# Side-chain substitutions in a nanobody against an Lrp family regulator

The target, a DNA-binding Lrp family transcriptional regulator from Paracoccaceae, had the sequence: MNCVFIQLRCRPGRTYEVADAIYDREFASELYSTSGEYDLMLKVYIPEDEDIGRYINERILDIPHVDRSLTTLTFRAF

The starting nanobody had the sequence: QVQLQESGGGLVQAGGSLRLSCAASGSTSPFEYVGWYRQAPGKQREFVAISENGNPDYAGSVKGRFTISRDNAKNTVYLQMNSLEPEDTAVYYCNVYRNLEGYWGQGTQVTVSA

This is the structural model for those sequences.
């Protein structure tokens, strides 16, 4: 399993709706609201035989009110 | 720094055609994934078309009528919509994905009258 973090920027006033949609899809192991340029932080485990971009895009493409995403790869857990 | 601008929406009679454009600024590299989705009032967002590295796929409701394409030199994604029906009325959004970053446009309204 590859661990990645996904930050989402949501339309103003819509972050809670986006968070509910992510929660209902059950693909994120952790979900937080955050300050700064992005509104949500997701922790996601991706099977090693999956294309990371395709895996993520297929799961967030149909969530309304998302304006931008940024995926951060991880290499090593300590 | 990628910004998306959709255009080409409007009012059209059933059986007509429209071509939507989604111009991407701030990038000179091809996108890995480009796509279109739509949302009608009171309905859930619906997948319309995606192109992964030039390999297109379509929702069943639009297959044969809609064609996704792109011009990498202009950083622009297109959706050609033919044989439009009133059920195609929605706000259409483009989406692009590259280098672990996803971007969504603000949408363009398409209205198909009977």
């Amino acid at each position: 399993m590859n661990c990645v973090f996904i930050q989402l920027r949501c339309r103003p006033g819509r972050t809670y709706e986006v968070a509910d949609a992510i929660y209902d899809r059950e693909f994120a192991s952790e979900l937080y609201s955050t300050s700064g340029e992005y509104d949500l932080m997701l922790k996601v485990y991706i099977p090693e035989d999956e294309d990371i971009g395709r895996y993520i895009n297929e799961r967030i493409l149909d969530i309304p009110h998302v304006d931008r995403s940024l995926t951060t790869l991880t290499f090593r857990a300590f | 720094q990628v910004q998306l601008q959709e255009s080409g929406g409007g009012l059209v009679q059933a059986g007509g055609s429209l071509r939507l454009s989604c111009a991407a600024s701030g990038s000179t590299s091809p996108f890995e994934y480009v796509g279109w989705y739509r949302q009608a009032p009171g309905k859930q967002r619906e997948f319309v078309a995606i192109s992964e590295n030039g390999n297109p796929d379509y929702a069943g409701s639009v297959k044969g009528r809609f064609t996704i394409s792109r011009d990498n030199a202009k950083n622009t994604v297109y959706l050609q919509m033919n044989s439009l029906e009133p059920e195609d009325t929605a706000v259409y959004y483009c989406n692009v994905y590259r280098n672990l970053e996803g971007y969504w446009g603000q949408g363009t309204q398409v209205t198909v009258s009977a």

The target site comprised a helix (G53, R54, N57, E58, I60), neighbouring loop residues (D51, L61 to P64, V66) and a strand (D67 to L73). The nanobody's CDR1 and CDR2 faced the helix, its CDR3 paired with the strand, and its framework touched the loop between them. Numbering is sequential along each chain rather than by an antibody scheme.

Nothing was measured in the laboratory: all structures, and the effect of every change, were computational predictions. Substitutions were made in the nanobody, and each design was compared with its parent, the best design up to that point.

## CDR3 and its neighbour in CDR1

The first design combined Y to N at position 97 with Y to K at position 103, and its predicted affinity was far lower. In the parent, Y97 had rested on target G53 and N57, and Y103 on target R68. The variant could not be placed reliably. It lacked both rings and may have brought a positive charge near R68, but these effects could not be separated.

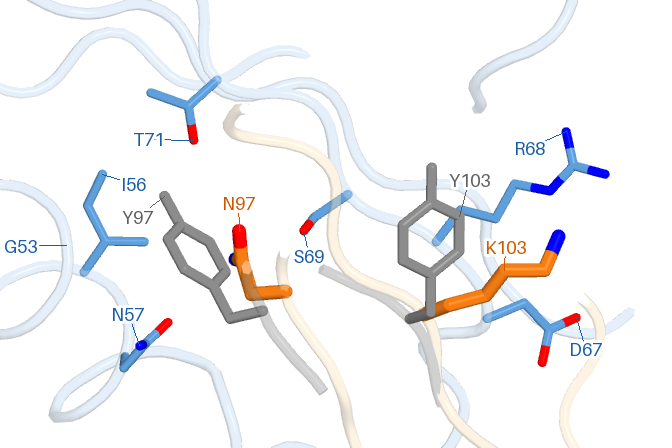
Y to N at position 97 and Y to K at position 103 near target G53, N57 and R68, with old side chains gray, new ones orange and target residues blue. In every panel, a dashed line is a polar contact in that particular model; the text follows the consensus of the predictions, so the two can differ.

With Y to E at position 97 alone, predicted binding was reduced. No dependable complex emerged, suggesting that a carboxylate was a poor replacement for a ring lying against the helix at target G53 and N57.

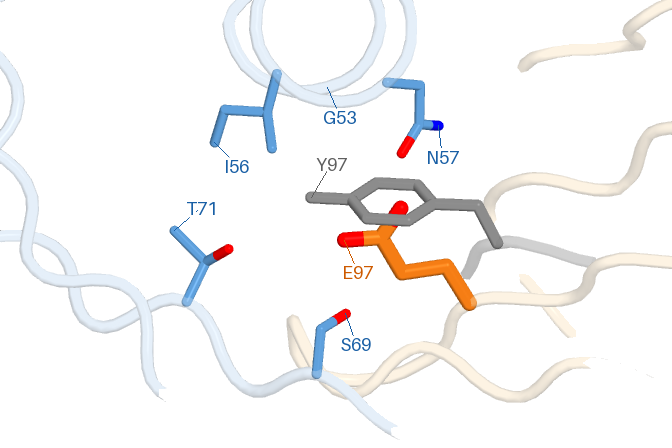
Y to E at position 97 beside target G53 and N57.

Pairing Y to D at position 33 with Y to W at position 97 lowered predicted affinity. Y33 had packed on target G53 and R54 and hydrogen-bonded to D51 and the R54 backbone. The variant's placement was uncertain, so repulsion between the new aspartate and target D51, or crowding by the tryptophan, remained conjecture.

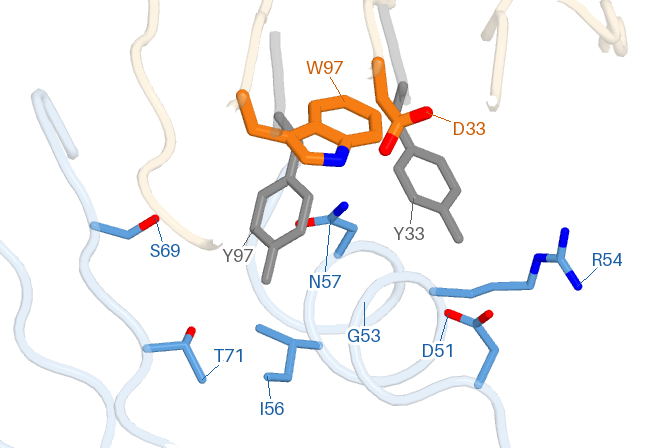
Y to D at position 33 and Y to W at position 97 with target D51, R54 and N57.

Predicted affinity decreased sharply with G to Y at position 102. The glycine had hydrogen-bonded to target S69 through its backbone, as part of the strand pairing. No credible arrangement was found for the variant, probably because that pairing left little room for a side chain.

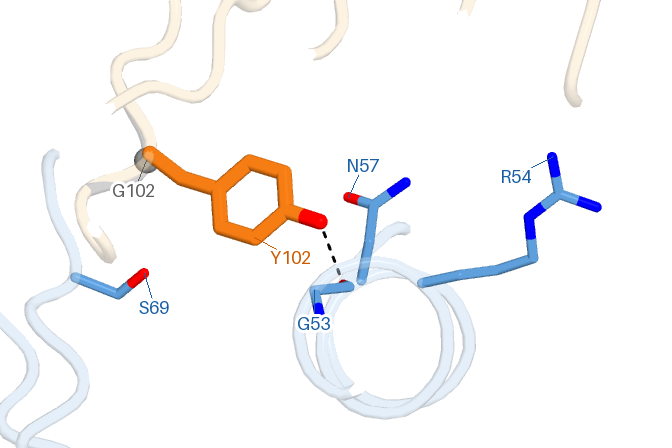
G to Y at position 102 near target N57 and S69.

Y to F at position 33, together with N to Y at position 95, greatly improved predicted binding. F33 gave up the tyrosine's hydrogen bonds and packed on target N57. Y95 kept the asparagine's contact with target L61 while packing on and hydrogen-bonding to N57. Nanobody Y37 also reached target D62, although Y97 left G53. Fuller coverage of the helix may explain the gain, which could not be assigned to either substitution. This design became the parent.

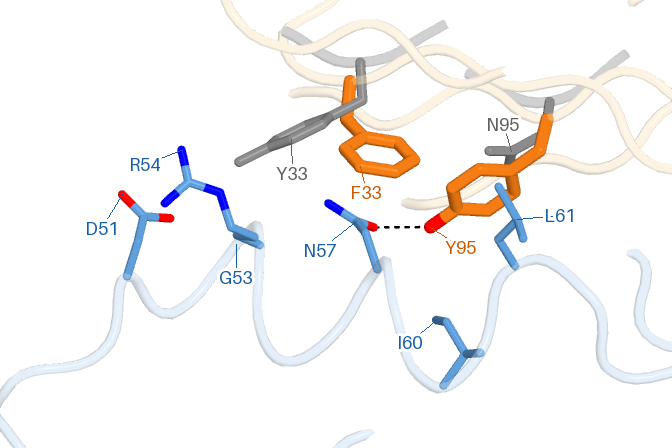
Y to F at position 33 and N to Y at position 95 with target R54, N57 and L61.

The next design carried Y to S at position 95 and L to F at position 100, and predicted affinity was higher. S95 lost the contacts with target N57 but stayed against L61 and hydrogen-bonded to its backbone. F100 retained the leucine's backbone bond to target T71 and its packing on T71 and L73, presumably with a broader surface. Elsewhere, F33 reached target R54, and W104 gained hydrogen bonds to target R11 and the I63 backbone. Both substitutions were carried forward, their separate contributions unknown.

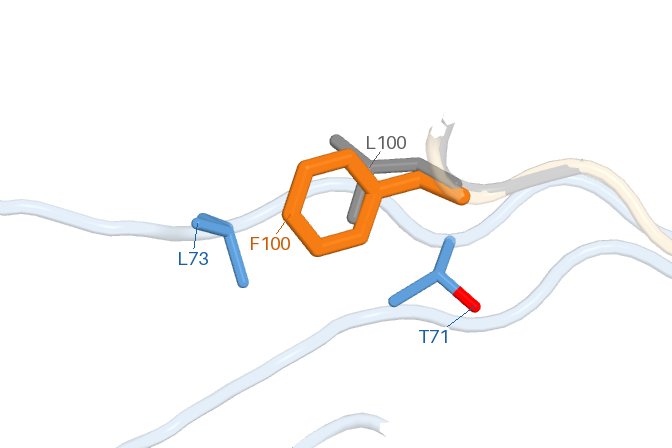
L to F at position 100 beside target T71 and L73.

## CDR2 and the strand pairing

N to D at position 53 made predicted affinity much lower. Neither side chain touched the target consistently, so direct contacts did not explain the result. The losses lay elsewhere: nanobody E52 stopped packing on target R54, and hydrogen bonds from S95 to target L61 and from V2 to target R68 disappeared. A second negative charge next to E52 may have disturbed CDR2.

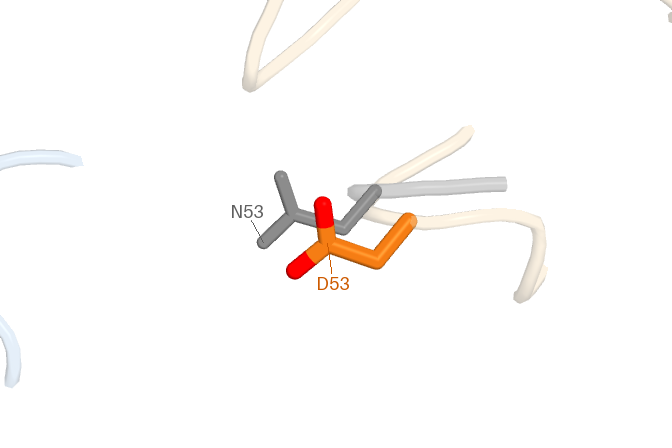
N to D at position 53, with no target residue close enough to be drawn.

For G to W at position 102, predicted binding was severely reduced. As with tyrosine, the glycine's backbone bonds to target S69 gave way to an unresolved complex, consistent with a lack of space.

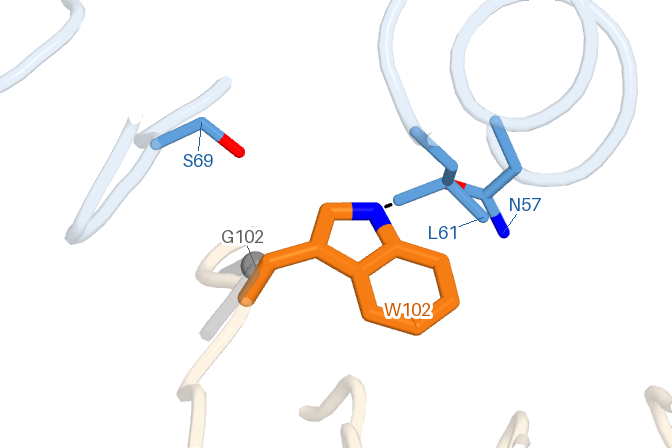
G to W at position 102 near target N57, L61 and S69.

Predicted affinity increased with E to Y at position 52. The glutamate had formed a salt bridge with target R54, but had also lain close to the like charge of target D51. The tyrosine hydrogen-bonded to D51 and packed on D51, G53 and R54. Nanobody F33 left target G53 and gained E58 and L61, while Y97 lost a hydrogen bond to target T71. Relief of repulsion and wider packing apparently outweighed the salt bridge, and this design became the parent.

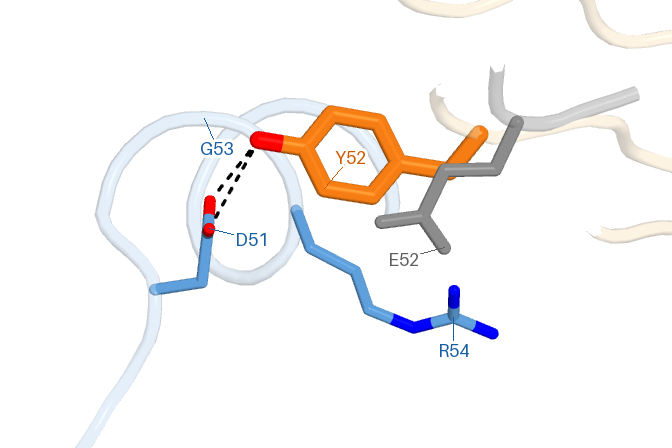
E to Y at position 52 with target D51, G53 and R54.

Combining D to Q at position 57 with G to E at position 102 gave a large fall in predicted affinity. Nanobody D57 had only grazed target R54, whereas G102 had bonded to S69. The variant had no trustworthy placement, and the earlier single substitutions made position 102 the likelier cause.

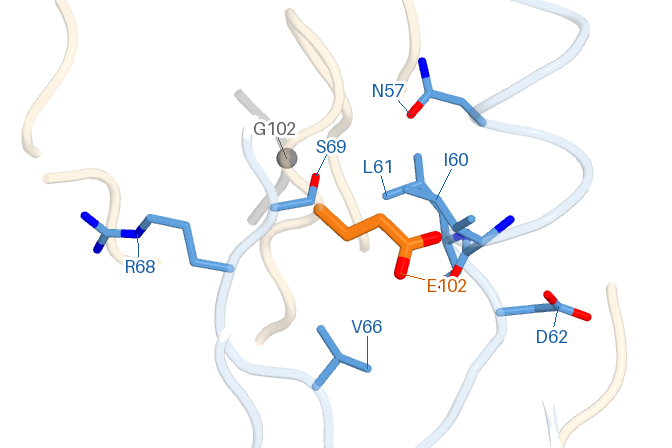
G to E at position 102, laid onto the parent's pose, near target L61, D62 and S69.

Y to H at position 97 with G to P at position 102 left predicted binding much reduced, and the complex was ill defined. Histidine offered a smaller ring to target N57. Proline, which lacks an amide hydrogen and restricts the backbone, probably disrupted pairing with target S69.

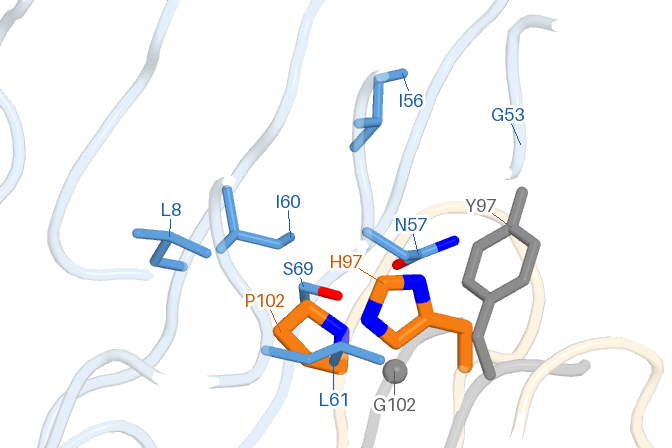
Y to H at position 97 and G to P at position 102, laid onto the parent's pose, near target N57 and S69.

When F to Y at position 100 accompanied G to R at position 102, predicted affinity was far lower. Both parent residues had paired with the target strand, at T71 and S69 respectively. With no reliable structure and the glycine gone, the effect of the added hydroxyl could not be judged.

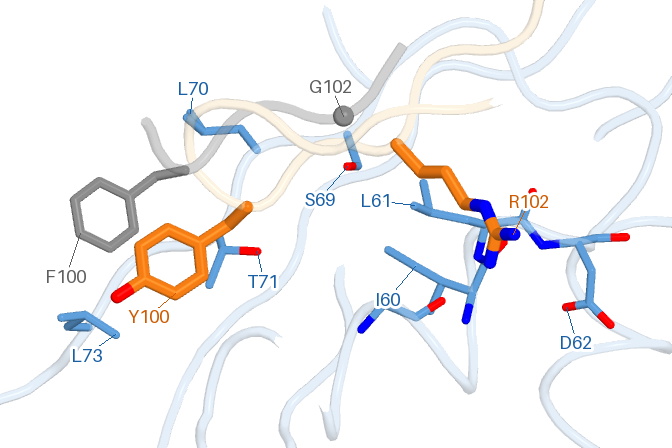
F to Y at position 100 and G to R at position 102, laid onto the parent's pose, with target S69, T71 and L73.

Y to N at position 52, again with G to R at position 102, decreased predicted affinity steeply. The design removed both the ring covering target D51, G53 and R54 and the glycine opposite S69. Either loss might explain why it could not be positioned with confidence.

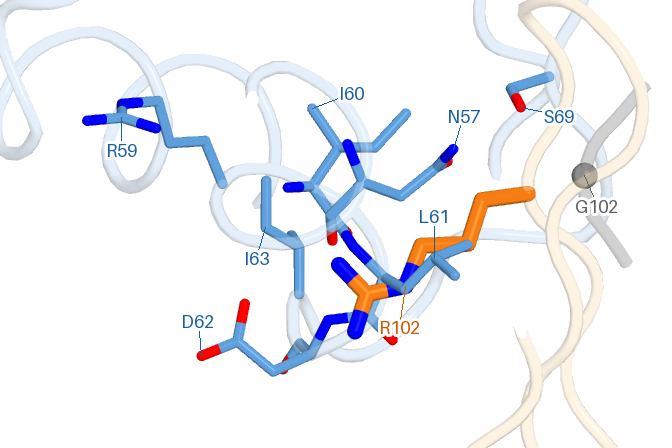
G to R at position 102, laid onto the parent's pose, near target L61, D62 and S69.

## Side chains on the helix and at the CDR3 tip

With S to I at position 95 and Y to Q at position 97, predicted binding was greatly reduced. I95 still packed on target L61 but had no hydroxyl to bond to its backbone, and Q97 replaced ring packing on target N57 with a hydrogen bond. Nanobody F33 lost target N57 and E58, and Y52 lost its bond to D51, suggesting a looser fit along the helix.

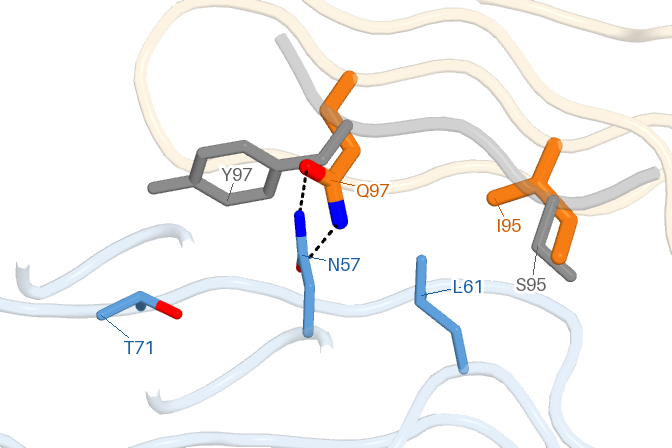
S to I at position 95 and Y to Q at position 97 with target N57 and L61.

V to L at position 96 plus Y to M at position 97 gave lower predicted affinity. Position 96 remained marginal to target L61. M97 kept the contact with target N57 and added L61, while F33 lost target E58. The contacts did not clearly account for the decrease.

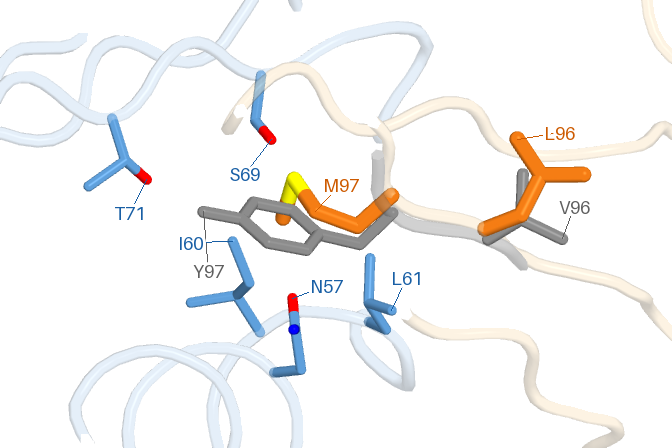
V to L at position 96 and Y to M at position 97 near target N57 and L61.

Predicted affinity fell greatly with F to S at position 33 and Y to T at position 52. The two rings had covered the target from D51 to L61, whereas S33 touched only N57 and T52 only R54. W104 also lost its bond to the target I63 backbone. The short side chains probably left too much of the helix uncovered.

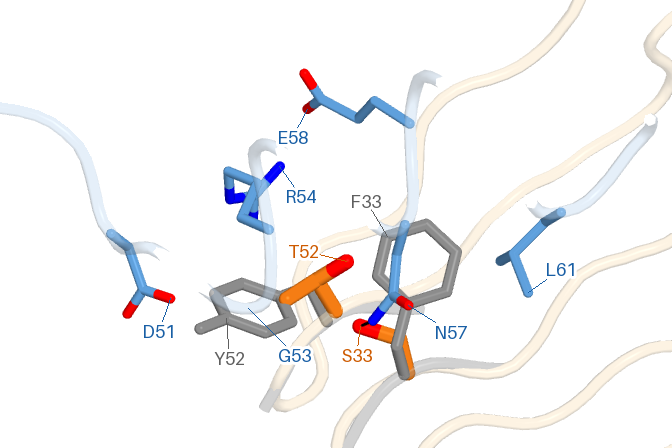
F to S at position 33 and Y to T at position 52 with target D51, R54, N57 and L61.

F to V at position 33 alone produced a large reduction in predicted binding. Valine kept target N57 but not R54, E58 or L61. Nanobody S95 also left target L61 and Y52 left G53, although Y97 regained G53 and T71. Hydrophobicity without the ring's reach therefore appeared insufficient.

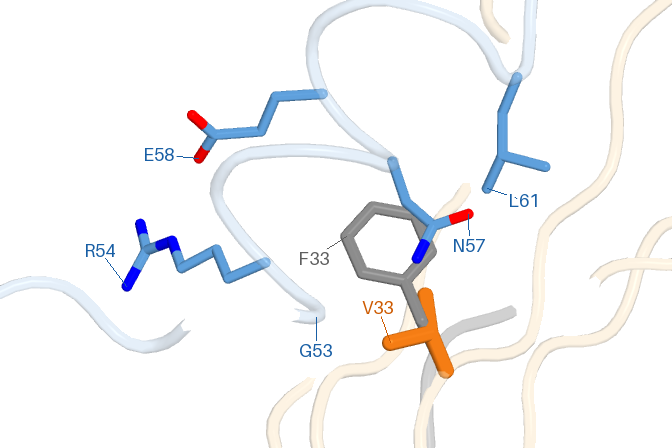
F to V at position 33 with target R54, N57, E58 and L61.

For V to Y at position 96 with F to T at position 100, predicted affinity was much lower. Y96, like valine, scarcely reached target L61. T100 kept the backbone pairing with target T71 and added a hydrogen bond there, but lost L73, and Y52 lost target G53. Reduced nonpolar packing was a plausible cause, though the bulkier residue at 96 may have contributed.

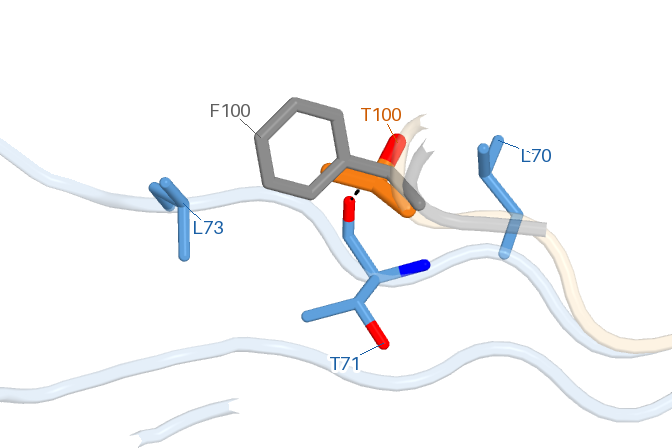
F to T at position 100 beside target L70, T71 and L73.

## The resulting interface

The best design carried F33, Y52, S95 and F100. Its interface was modelled with confidence, and its predicted affinity was far higher than at the start. Its sequence was: QVQLQESGGGLVQAGGSLRLSCAASGSTSPFEFVGWYRQAPGKQREFVAISYNGNPDYAGSVKGRFTISRDNAKNTVYLQMNSLEPEDTAVYYCSVYRNFEGYWGQGTQVTVSA

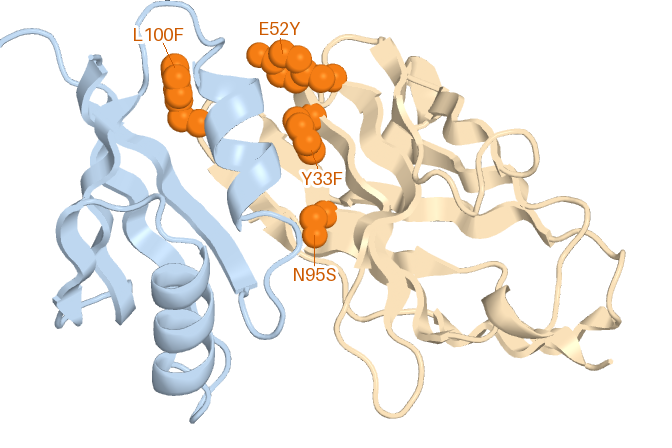
The final complex, with the target pale blue, the nanobody pale orange and side chains that differ from the start as orange spheres.

The predictions favored aromatic coverage of the target helix: F33 across R54, N57, E58 and L61, Y52 over G53 and R54 with a hydrogen bond to D51, and Y97 on N57. Position 95 lay against target L61, where serine could bond to the backbone, although tyrosine also appeared in an improved design. Along the target strand, they favored backbone pairing through G102 and F100, with the latter's nonpolar side chain reaching L73. Nanobody Y103 stayed on target R68, and framework residues Y37, R45 and W104 covered the loop from L61 to V66.

The predictions disfavored every replacement tried for G102, short side chains at position 33, and acidic residues at nanobody positions 52, 53 and 97. Designs that shortened the side chain at 52 or 100, or otherwise replaced Y97, also had lower predicted affinity, though always alongside a second substitution.